Designing a nanobody against a YCII-related protein

Our target is a YCII-related domain-containing protein from Exiguobacterium: MYFLFIGYYDAEKMNQSSQEELDAVMERCNPPLEQFFKQTRVLQEWHPGADTKQARLSGGQIERQDGPDTRKAEQIGSLILFEADDLEQAVDLALLHPTTQLAEAEQYGWRMEVRPLLDVKDA

Our starting nanobody, numbered sequentially rather than by an antibody scheme, is: QLQLVESGGGLVQAGGSLRLSCTASGSYYIMGWFRQGPGKEREFVASINRFSGLTYYVDSVKGRFTISRDNAKNTLYLQMNSLKSEDTAVYYCAAPFWFGGGGYSHWGKGTRVTVSS

Backbone model:
Amino acid sequence: MYFLFIGYYDAEKMNQSSQEELDAVMERCNPPLEQFFKQTRVLQEWHPGADTKQARLSGGQIERQDGPDTRKAEQIGSLILFEADDLEQAVDLALLHPTTQLAEAEQYGWRMEVRPLLDVKDA
Amino acid sequence: QLQLVESGGGLVQAGGSLRLSCTASGSYYIMGWFRQGPGKEREFVASINRFSGLTYYVDSVKGRFTISRDNAKNTLYLQMNSLKSEDTAVYYCAAPFWFGGGGYSHWGKGTRVTVSS
């Protein structure tokens, strides 16, 4: 079965750290990342940028907005398409990811969710 | 501080080849190449995950460019074959900040590639 890992972060909390501090956090992510990729058959991954455009229908007209939703600090940082036997195994594999392995995860509001993909096409 | 240093750019005839290198001072699990042609916006070219070996290419370079990595040297490569005039650009090595949500946050100064007819 195929699953989508969705990794989130809190942009306001991350912006409170210097680039040097964030680079050090990224280095500490490497050991759990290595374990995750060793144990998980990953088909594809994406790192969505923060530059976004939004649209919705409001009052019968398309309303457009540039940029991320400034009313929400939480942003998508990573998308990973991977294979597992069932949702329980998918979550067990996802728990190897730095999102739930590093102490800094709480400081930066990191969280993840895992969703089954019911209809998968070649990516 | 993370530093990314590109090299290998130059002038080459159409149909020729070049190999770009990027040496990183830090370790990132994903690194990539971008390019910016004259009067154009910067565009993604290729990326590689050092743990999974997964690669991704923009359609316009598939089959002609190959991204690779030497983990022992912390060096990223872009082998560019069958070069076209449209490949003329400044090529940038980049690394994403996974948890910053901003795509690629670390950039080299770039290396210029000019493809003559």
């Amino acid at each position: 079965m195929y699953f989508l890992f969705i990794g989130y972060y809190d942009a306001e909390k991350m912006n409170q750290s210097s680039q040097e501090e964030l680079d050090a956090v990224m280095e500490r992510c490497n050991p759990p990342l290595e374990q995750f990729f060793k144990q998980t058959r990953v088909l594809q991954e994406w790192h969505p940028g923060a530059d976004t455009k939004q649209a919705r229908l409001s009052g019968g007209q398309i309303e457009r907005q540039d940029g991320p939703d400034t009313r929400k600090a939480e942003q998508i940082g990573s998308l990973i398409l991977f294979e597992a036997d069932d949702l329980e195994q998918a979550v067990d594999l996802a728990l190897l990811h730095p999102t739930t392995q590093l102490a800094e995860a709480e400081q930066y509001g990191w969280r993840m969710e895992v969703r089954p993909l019911l209809d998968v096409k070649d990516a | 501080q993370l530093q990314l240093v590109e090299s290998g750019g130059g002038l080459v005839q159409a149909g020729g080849s070049l190999r770009l290198s990027c040496t990183a001072s830090g370790s990132y699990y994903i690194m990539g190449w971008f390019r910016q042609g004259p009067g154009k916006e910067r565009e993604f070219v290729a990326s590689i995950n050092r743990f999974s070996g997964l690669t991704y290419y923009v359609d316009s370079v598939k089959g002609r460019f190959t991204i690779s990595r030497d983990n022992a040297k912390n060096t990223l490569y872009l082998q560019m074959n069958s070069l076209k005039s449209e490949d003329t650009a400044v090529y940038y090595c980049a690394a994403p900040f996974w948890f910053g949500g901003g795509g690629y946050s670390h950039w080299g100064k770039g290396t210029r590639v000019t493809v003559s007819s």

Every structure and every change in binding here is a prediction, not a measurement.

We begin in the binder's third loop, with tryptophan in place of Phe97 and leucine in place of Phe99; the binder is now predicted to bind more readily. Position 97 keeps the target's Met14 and trades its Leu22 for Tyr9. Leu99 stays against target Cys29, Pro98 and Trp110, leaves His97, and adds Met26 and a backbone hydrogen bond to Ser78. The pair may fit this greasy patch better, and becomes the running best.

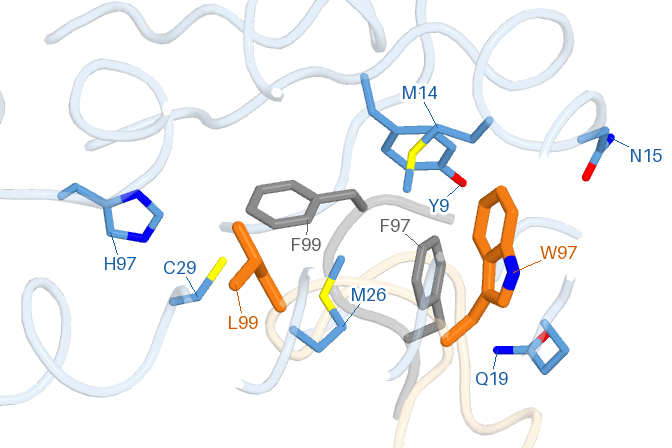
Trp97 and Leu99 are orange, the old side chains gray, and target residues, including Tyr9, Met14 and Met26, blue. Only one of the repeated predictions is pictured each time, with dashes for its possible hydrogen bonds; some don't hold up in repeat predictions, and the text doesn't count them.

Now take leucine in place of Tyr29 and histidine in place of Gly102. There is reason to expect much weaker binding. In the first loop, Tyr29 lies against the target's Leu33 and Phe37, whereas leucine only grazes Leu33. Position 102 loses its backbone hydrogen bond to target Pro48, and the binder shifts. Either loss could matter.

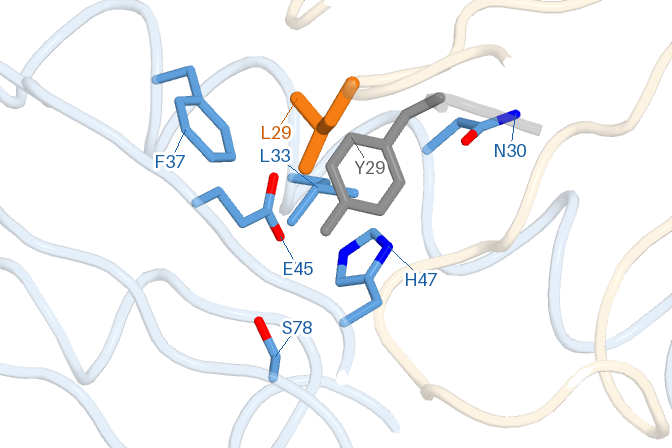
Leucine replaces Tyr29 near target Leu33 and Phe37.

Putting serine in place of Gly100 and proline in place of Ser105 is predicted to be roughly neutral. The old residues contribute little contact, and the new ones merely brush the target's Tyr9 and Gln19, respectively. The running best stands.

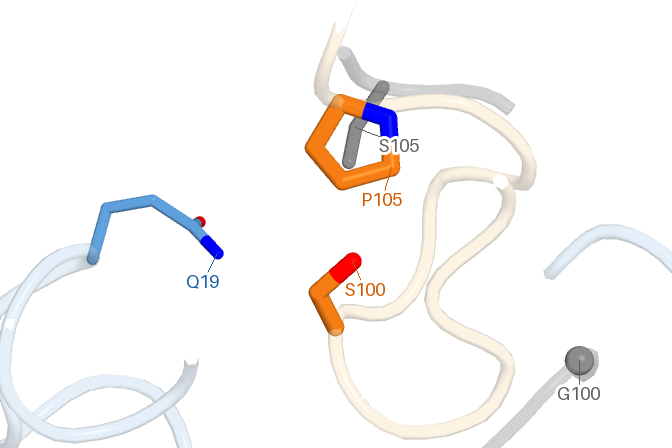
Serine replaces Gly100 and proline replaces Ser105, with target Gln19 shown.

With lysine in place of Tyr28, tyrosine in place of Trp97 and leucine in place of Gly102, the binder is expected to bind less readily. Lys28 turns a hydrogen bond with target Asp23 into a salt bridge, but position 97 leaves the target's Tyr9 and Met14 for Gln19 and Leu22. Leu102 reaches target Tyr9 and gives up the backbone bond to Pro48. The gains apparently fail to cover the losses.

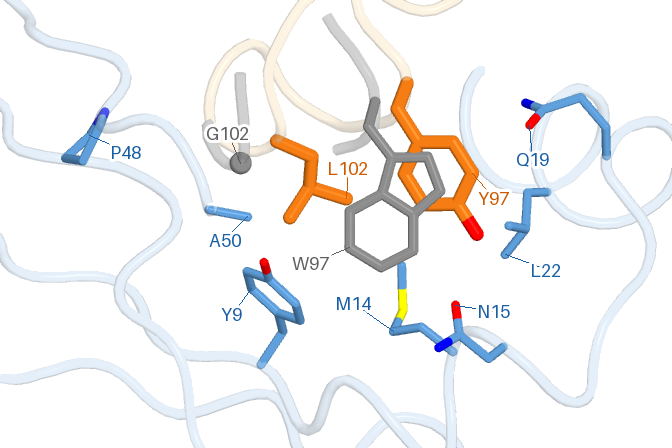
Tyrosine replaces Trp97 and leucine replaces Gly102 near target Tyr9, Gln19 and Leu22.

Consider arginine in place of Phe51, tyrosine in place of Leu99 and histidine in place of Gly102. We have reason to expect far weaker binding. Phe51, in the second loop, and Leu99 both supply nonpolar packing in the running best. This variant cannot be placed reliably on the target, so we have no new contacts to interpret.

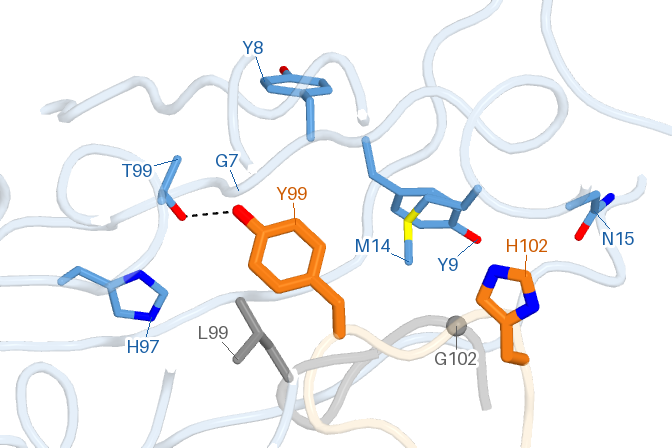
Tyrosine replaces Leu99 and histidine replaces Gly102, drawn with target Tyr9, Met14 and His97.

A single substitution, arginine in place of Tyr29, hurts predicted binding badly. Arginine keeps the target's Leu33 and gains a salt bridge to its Glu45 and a hydrogen bond to its His47, but loses Phe37. Two hydrogen bonds to target Asp23 also disappear elsewhere. Leucine missed Phe37 too, so this site probably favors an aromatic ring, even over a complementary charge.

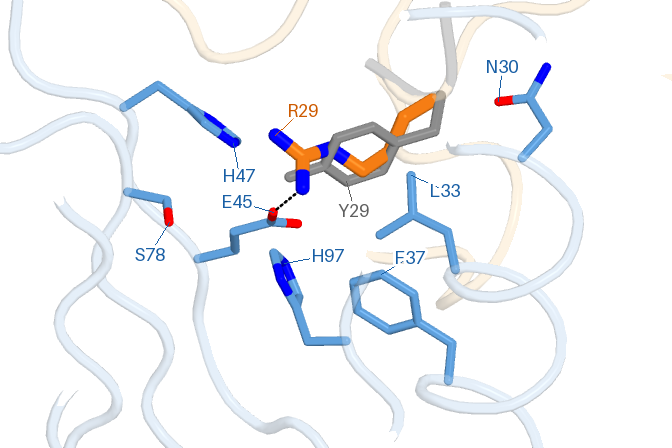
Arginine replaces Tyr29 among target Leu33, Phe37, Glu45 and His47.

With tyrosine in place of Phe51 and isoleucine in place of Leu54, the binder is predicted to bind less readily. The ring keeps target Leu33, Glu34 and Phe37 but loses Asn30, while position 54 adds target Leu43 to Val42. These small differences don't clearly explain the result.

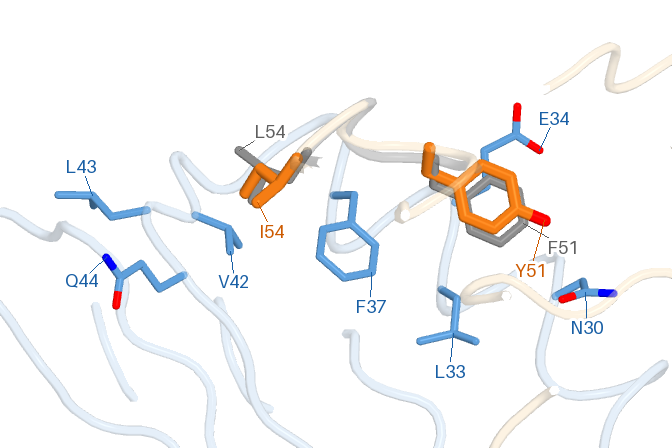
Tyrosine replaces Phe51 and isoleucine replaces Leu54 near target Asn30, Phe37 and Val42.

Next come serine in place of Asn49, arginine in place of Pro96 and serine in place of Gly100. There is reason to expect stronger binding. Ser49 preserves a hydrogen bond to target Glu45. Where proline had no lasting contact, Arg96 lies against the target's His47 and hydrogen-bonds to it. Ser100 also meets that histidine, which glycine only skimmed, and bonds to the target backbone at Pro48 and Gly77. The earlier Ser100 variant gained nothing, so its neighbors may matter. All three substitutions enter the running best.

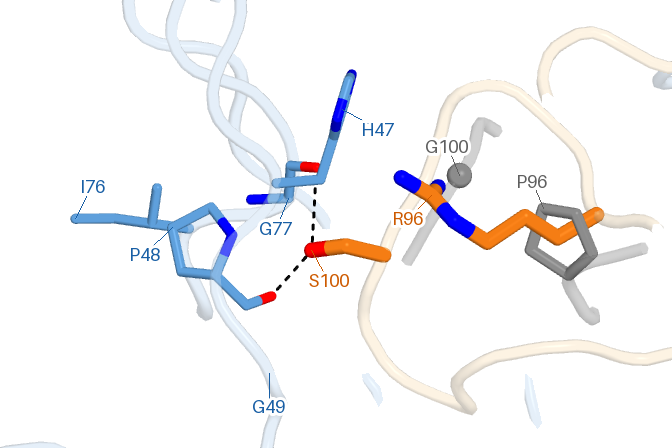
Arginine replaces Pro96 and serine replaces Gly100 beside target His47, Pro48 and Gly77.

On this background, tyrosine in place of Phe51 is about neutral for predicted binding. It retains target Leu33, Glu34 and Phe37, and exchanges packing against Asn30 for hydrogen bonds. Either ring seems to serve here, and we keep phenylalanine.

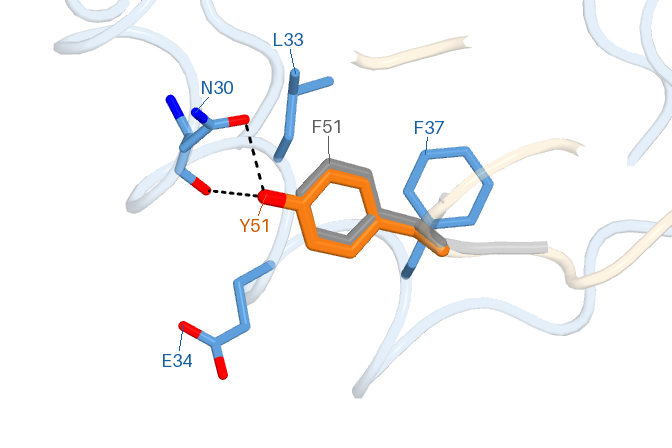
Tyrosine replaces Phe51 beside target Asn30, Leu33, Glu34 and Phe37.

With glutamate in place of Gly26, valine in place of Ile30 and proline in place of Leu54, the binder is expected to bind less readily. Glu26 brings a negative charge close to target Glu27, the shorter Val30 loses target His47, and Pro54 gives up target Gln44. Repulsion and lost packing may both contribute.

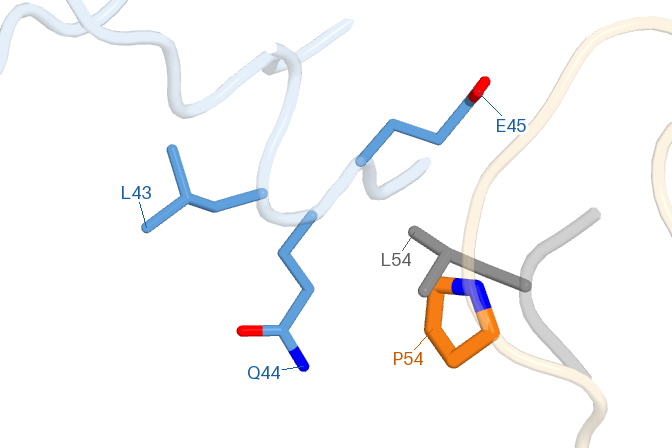
Proline replaces Leu54 near target Leu43, Gln44 and Glu45.

Aspartate in place of Ser27, asparagine in place of Phe51 and alanine in place of Ser52 give us reason to expect much weaker binding. Position 27 loses its backbone hydrogen bonds to target Glu27 and Asn30. Asn51 hardly reaches the helix that phenylalanine covered, and Ala52, lacking a hydroxyl, loses the bond to target Glu45 along with contact with Phe37.

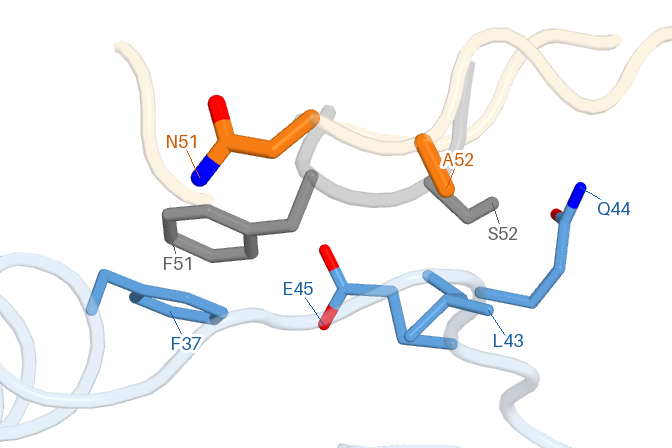
Asparagine replaces Phe51 and alanine replaces Ser52 near target Phe37 and Glu45.

Putting serine in place of Phe51 and methionine in place of Leu99 also hurts predicted binding greatly. Methionine keeps the target's Tyr9, Met14 and Trp110, trading Met26 for Gly77, but Ser51 retains only target Phe37. A new salt bridge from binder Arg50 to target Glu34 doesn't rescue the variant. The missing ring is the likelier cause, though it isn't tested alone.

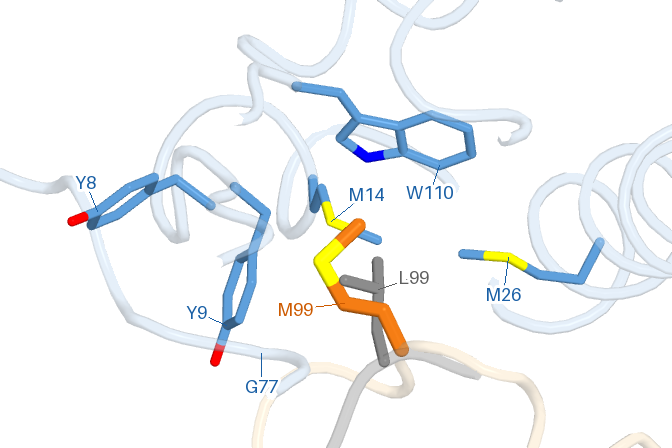
Methionine replaces Leu99 among target Tyr9, Met14, Gly77 and Trp110.

With asparagine in place of Ser49, phenylalanine in place of Trp97 and glycine in place of Ser100, the binder is predicted to bind much as before. Asn49 still bonds to target Glu45, and Gly100 keeps the backbone bond to target Gly77 while losing serine's other contacts. Phe97 stays on target Asp23 and Met26, without tryptophan's hydrogen bond. Arg96 remains, which hints at its importance in the earlier gain. The running best is unchanged.

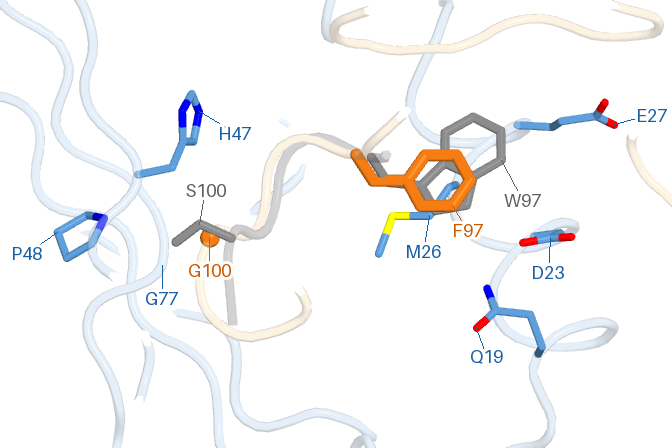
Phenylalanine replaces Trp97 and glycine replaces Ser100 near target Asp23, Met26, His47 and Gly77.

Now take leucine in place of Gly102 by itself. There is reason to expect stronger binding. By this stage the glycine has no stable contact to lose, and leucine lightly touches the target's Tyr9, Met14 and Met26. Binder Tyr56 also settles against target His47. Extra nonpolar cover may help, though such light contacts are only a partial explanation. Leu102, previously part of a losing combination, joins the running best.

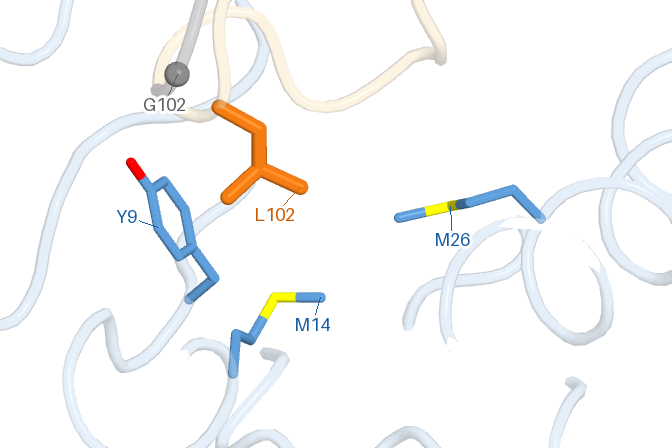
Leucine replaces Gly102 near target Tyr9, Met14 and Met26.

Putting tyrosine in place of Arg96 and proline in place of Leu102 hurts predicted binding severely. Tyr96 keeps none of arginine's hold on target His47, and binder Tyr56 loses that histidine too. Pro102 only brushes target Tyr9 and Ala50, and may constrain the loop. We can't separate the two effects.

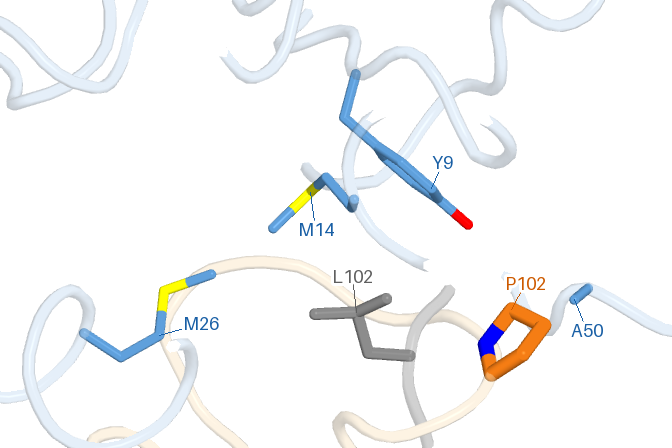
Proline replaces Leu102, shown with target Tyr9, Met14, Met26 and Ala50.

With asparagine in place of Ser49, tyrosine in place of Trp97 and glycine in place of Ser100, the binder is expected to bind less readily. Hydrogen bonds to target Glu45 and Asp23 survive, but position 97 loses target Glu27, position 100 loses target His47 and Pro48, and binder Ser27 loses its backbone bonds. The similar phenylalanine variant was neutral, so the tyrosine or the Leu102 background may make the difference.

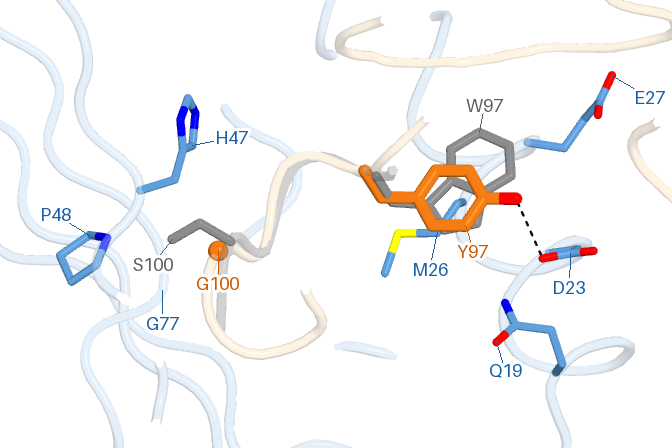
Tyrosine replaces Trp97 and glycine replaces Ser100 near target Asp23, Glu27, His47 and Gly77.

Tyrosine in place of Ser27, glutamate in place of Gly101 and asparagine in place of Ser105 give us reason to expect weaker binding. Tyr27 keeps the backbone bond to target Asn30 but loses Glu27, while position 105 remains peripheral. Glu101 gains a hydrogen bond to target Tyr9, yet may be awkward where glycine sat close to the target's Pro48, Gly49 and Ala50.

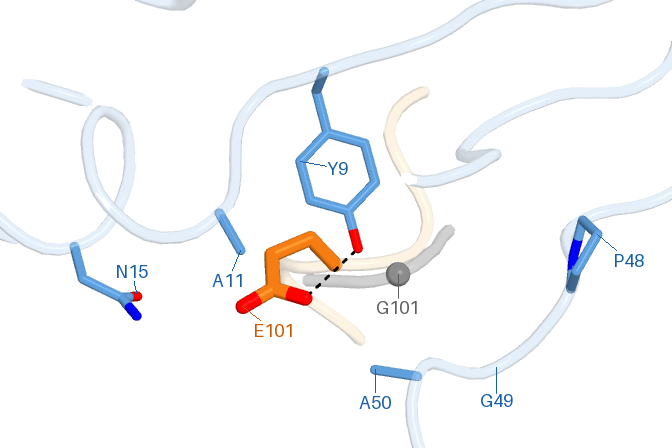
Glutamate replaces Gly101 near target Tyr9, Pro48, Gly49 and Ala50.

The best design overall carries Ser49, Arg96, Trp97, Leu99, Ser100 and Leu102. Its interface is modelled with confidence, and it is predicted to bind far better than the start: QLQLVESGGGLVQAGGSLRLSCTASGSYYIMGWFRQGPGKEREFVASISRFSGLTYYVDSVKGRFTISRDNAKNTLYLQMNSLKSEDTAVYYCAARWWLSGLGYSHWGKGTRVTVSS

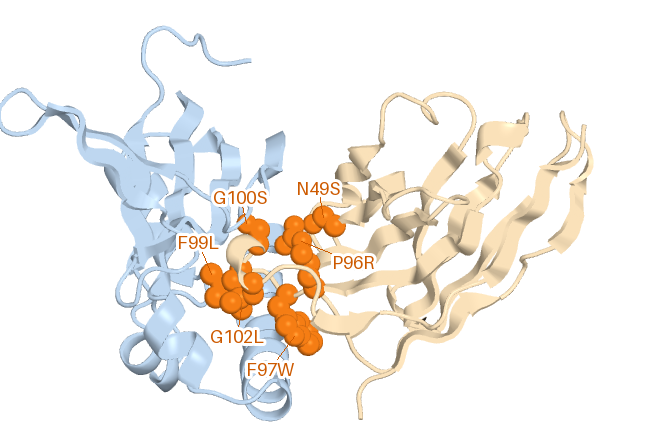
The final complex has the target in pale blue and the binder in pale orange, with substituted side chains as orange spheres.

So what does this target want? The predictions favor aromatic rings at binder positions 29 and 51, against the target helix bearing Leu33 and Phe37. They favor a largely hydrophobic third loop, with Trp97 on target Asp23 and Met26, Trp98 and Leu99 around target Trp110, and Leu102 at the edge of that patch. Alongside this packing, they favor hydrogen bonds from binder positions 49 and 52 to target Glu45, from Arg96 to target His47, and from a small residue at 100 to target Gly77.

They disfavor giving up either ring at 29 or 51, even when a salt bridge appears in exchange. Less certainly, because these substitutions came in groups, they argue against replacing Arg96, and against tyrosine at 97, histidine or proline at 102, and acidic side chains near the target's Glu27.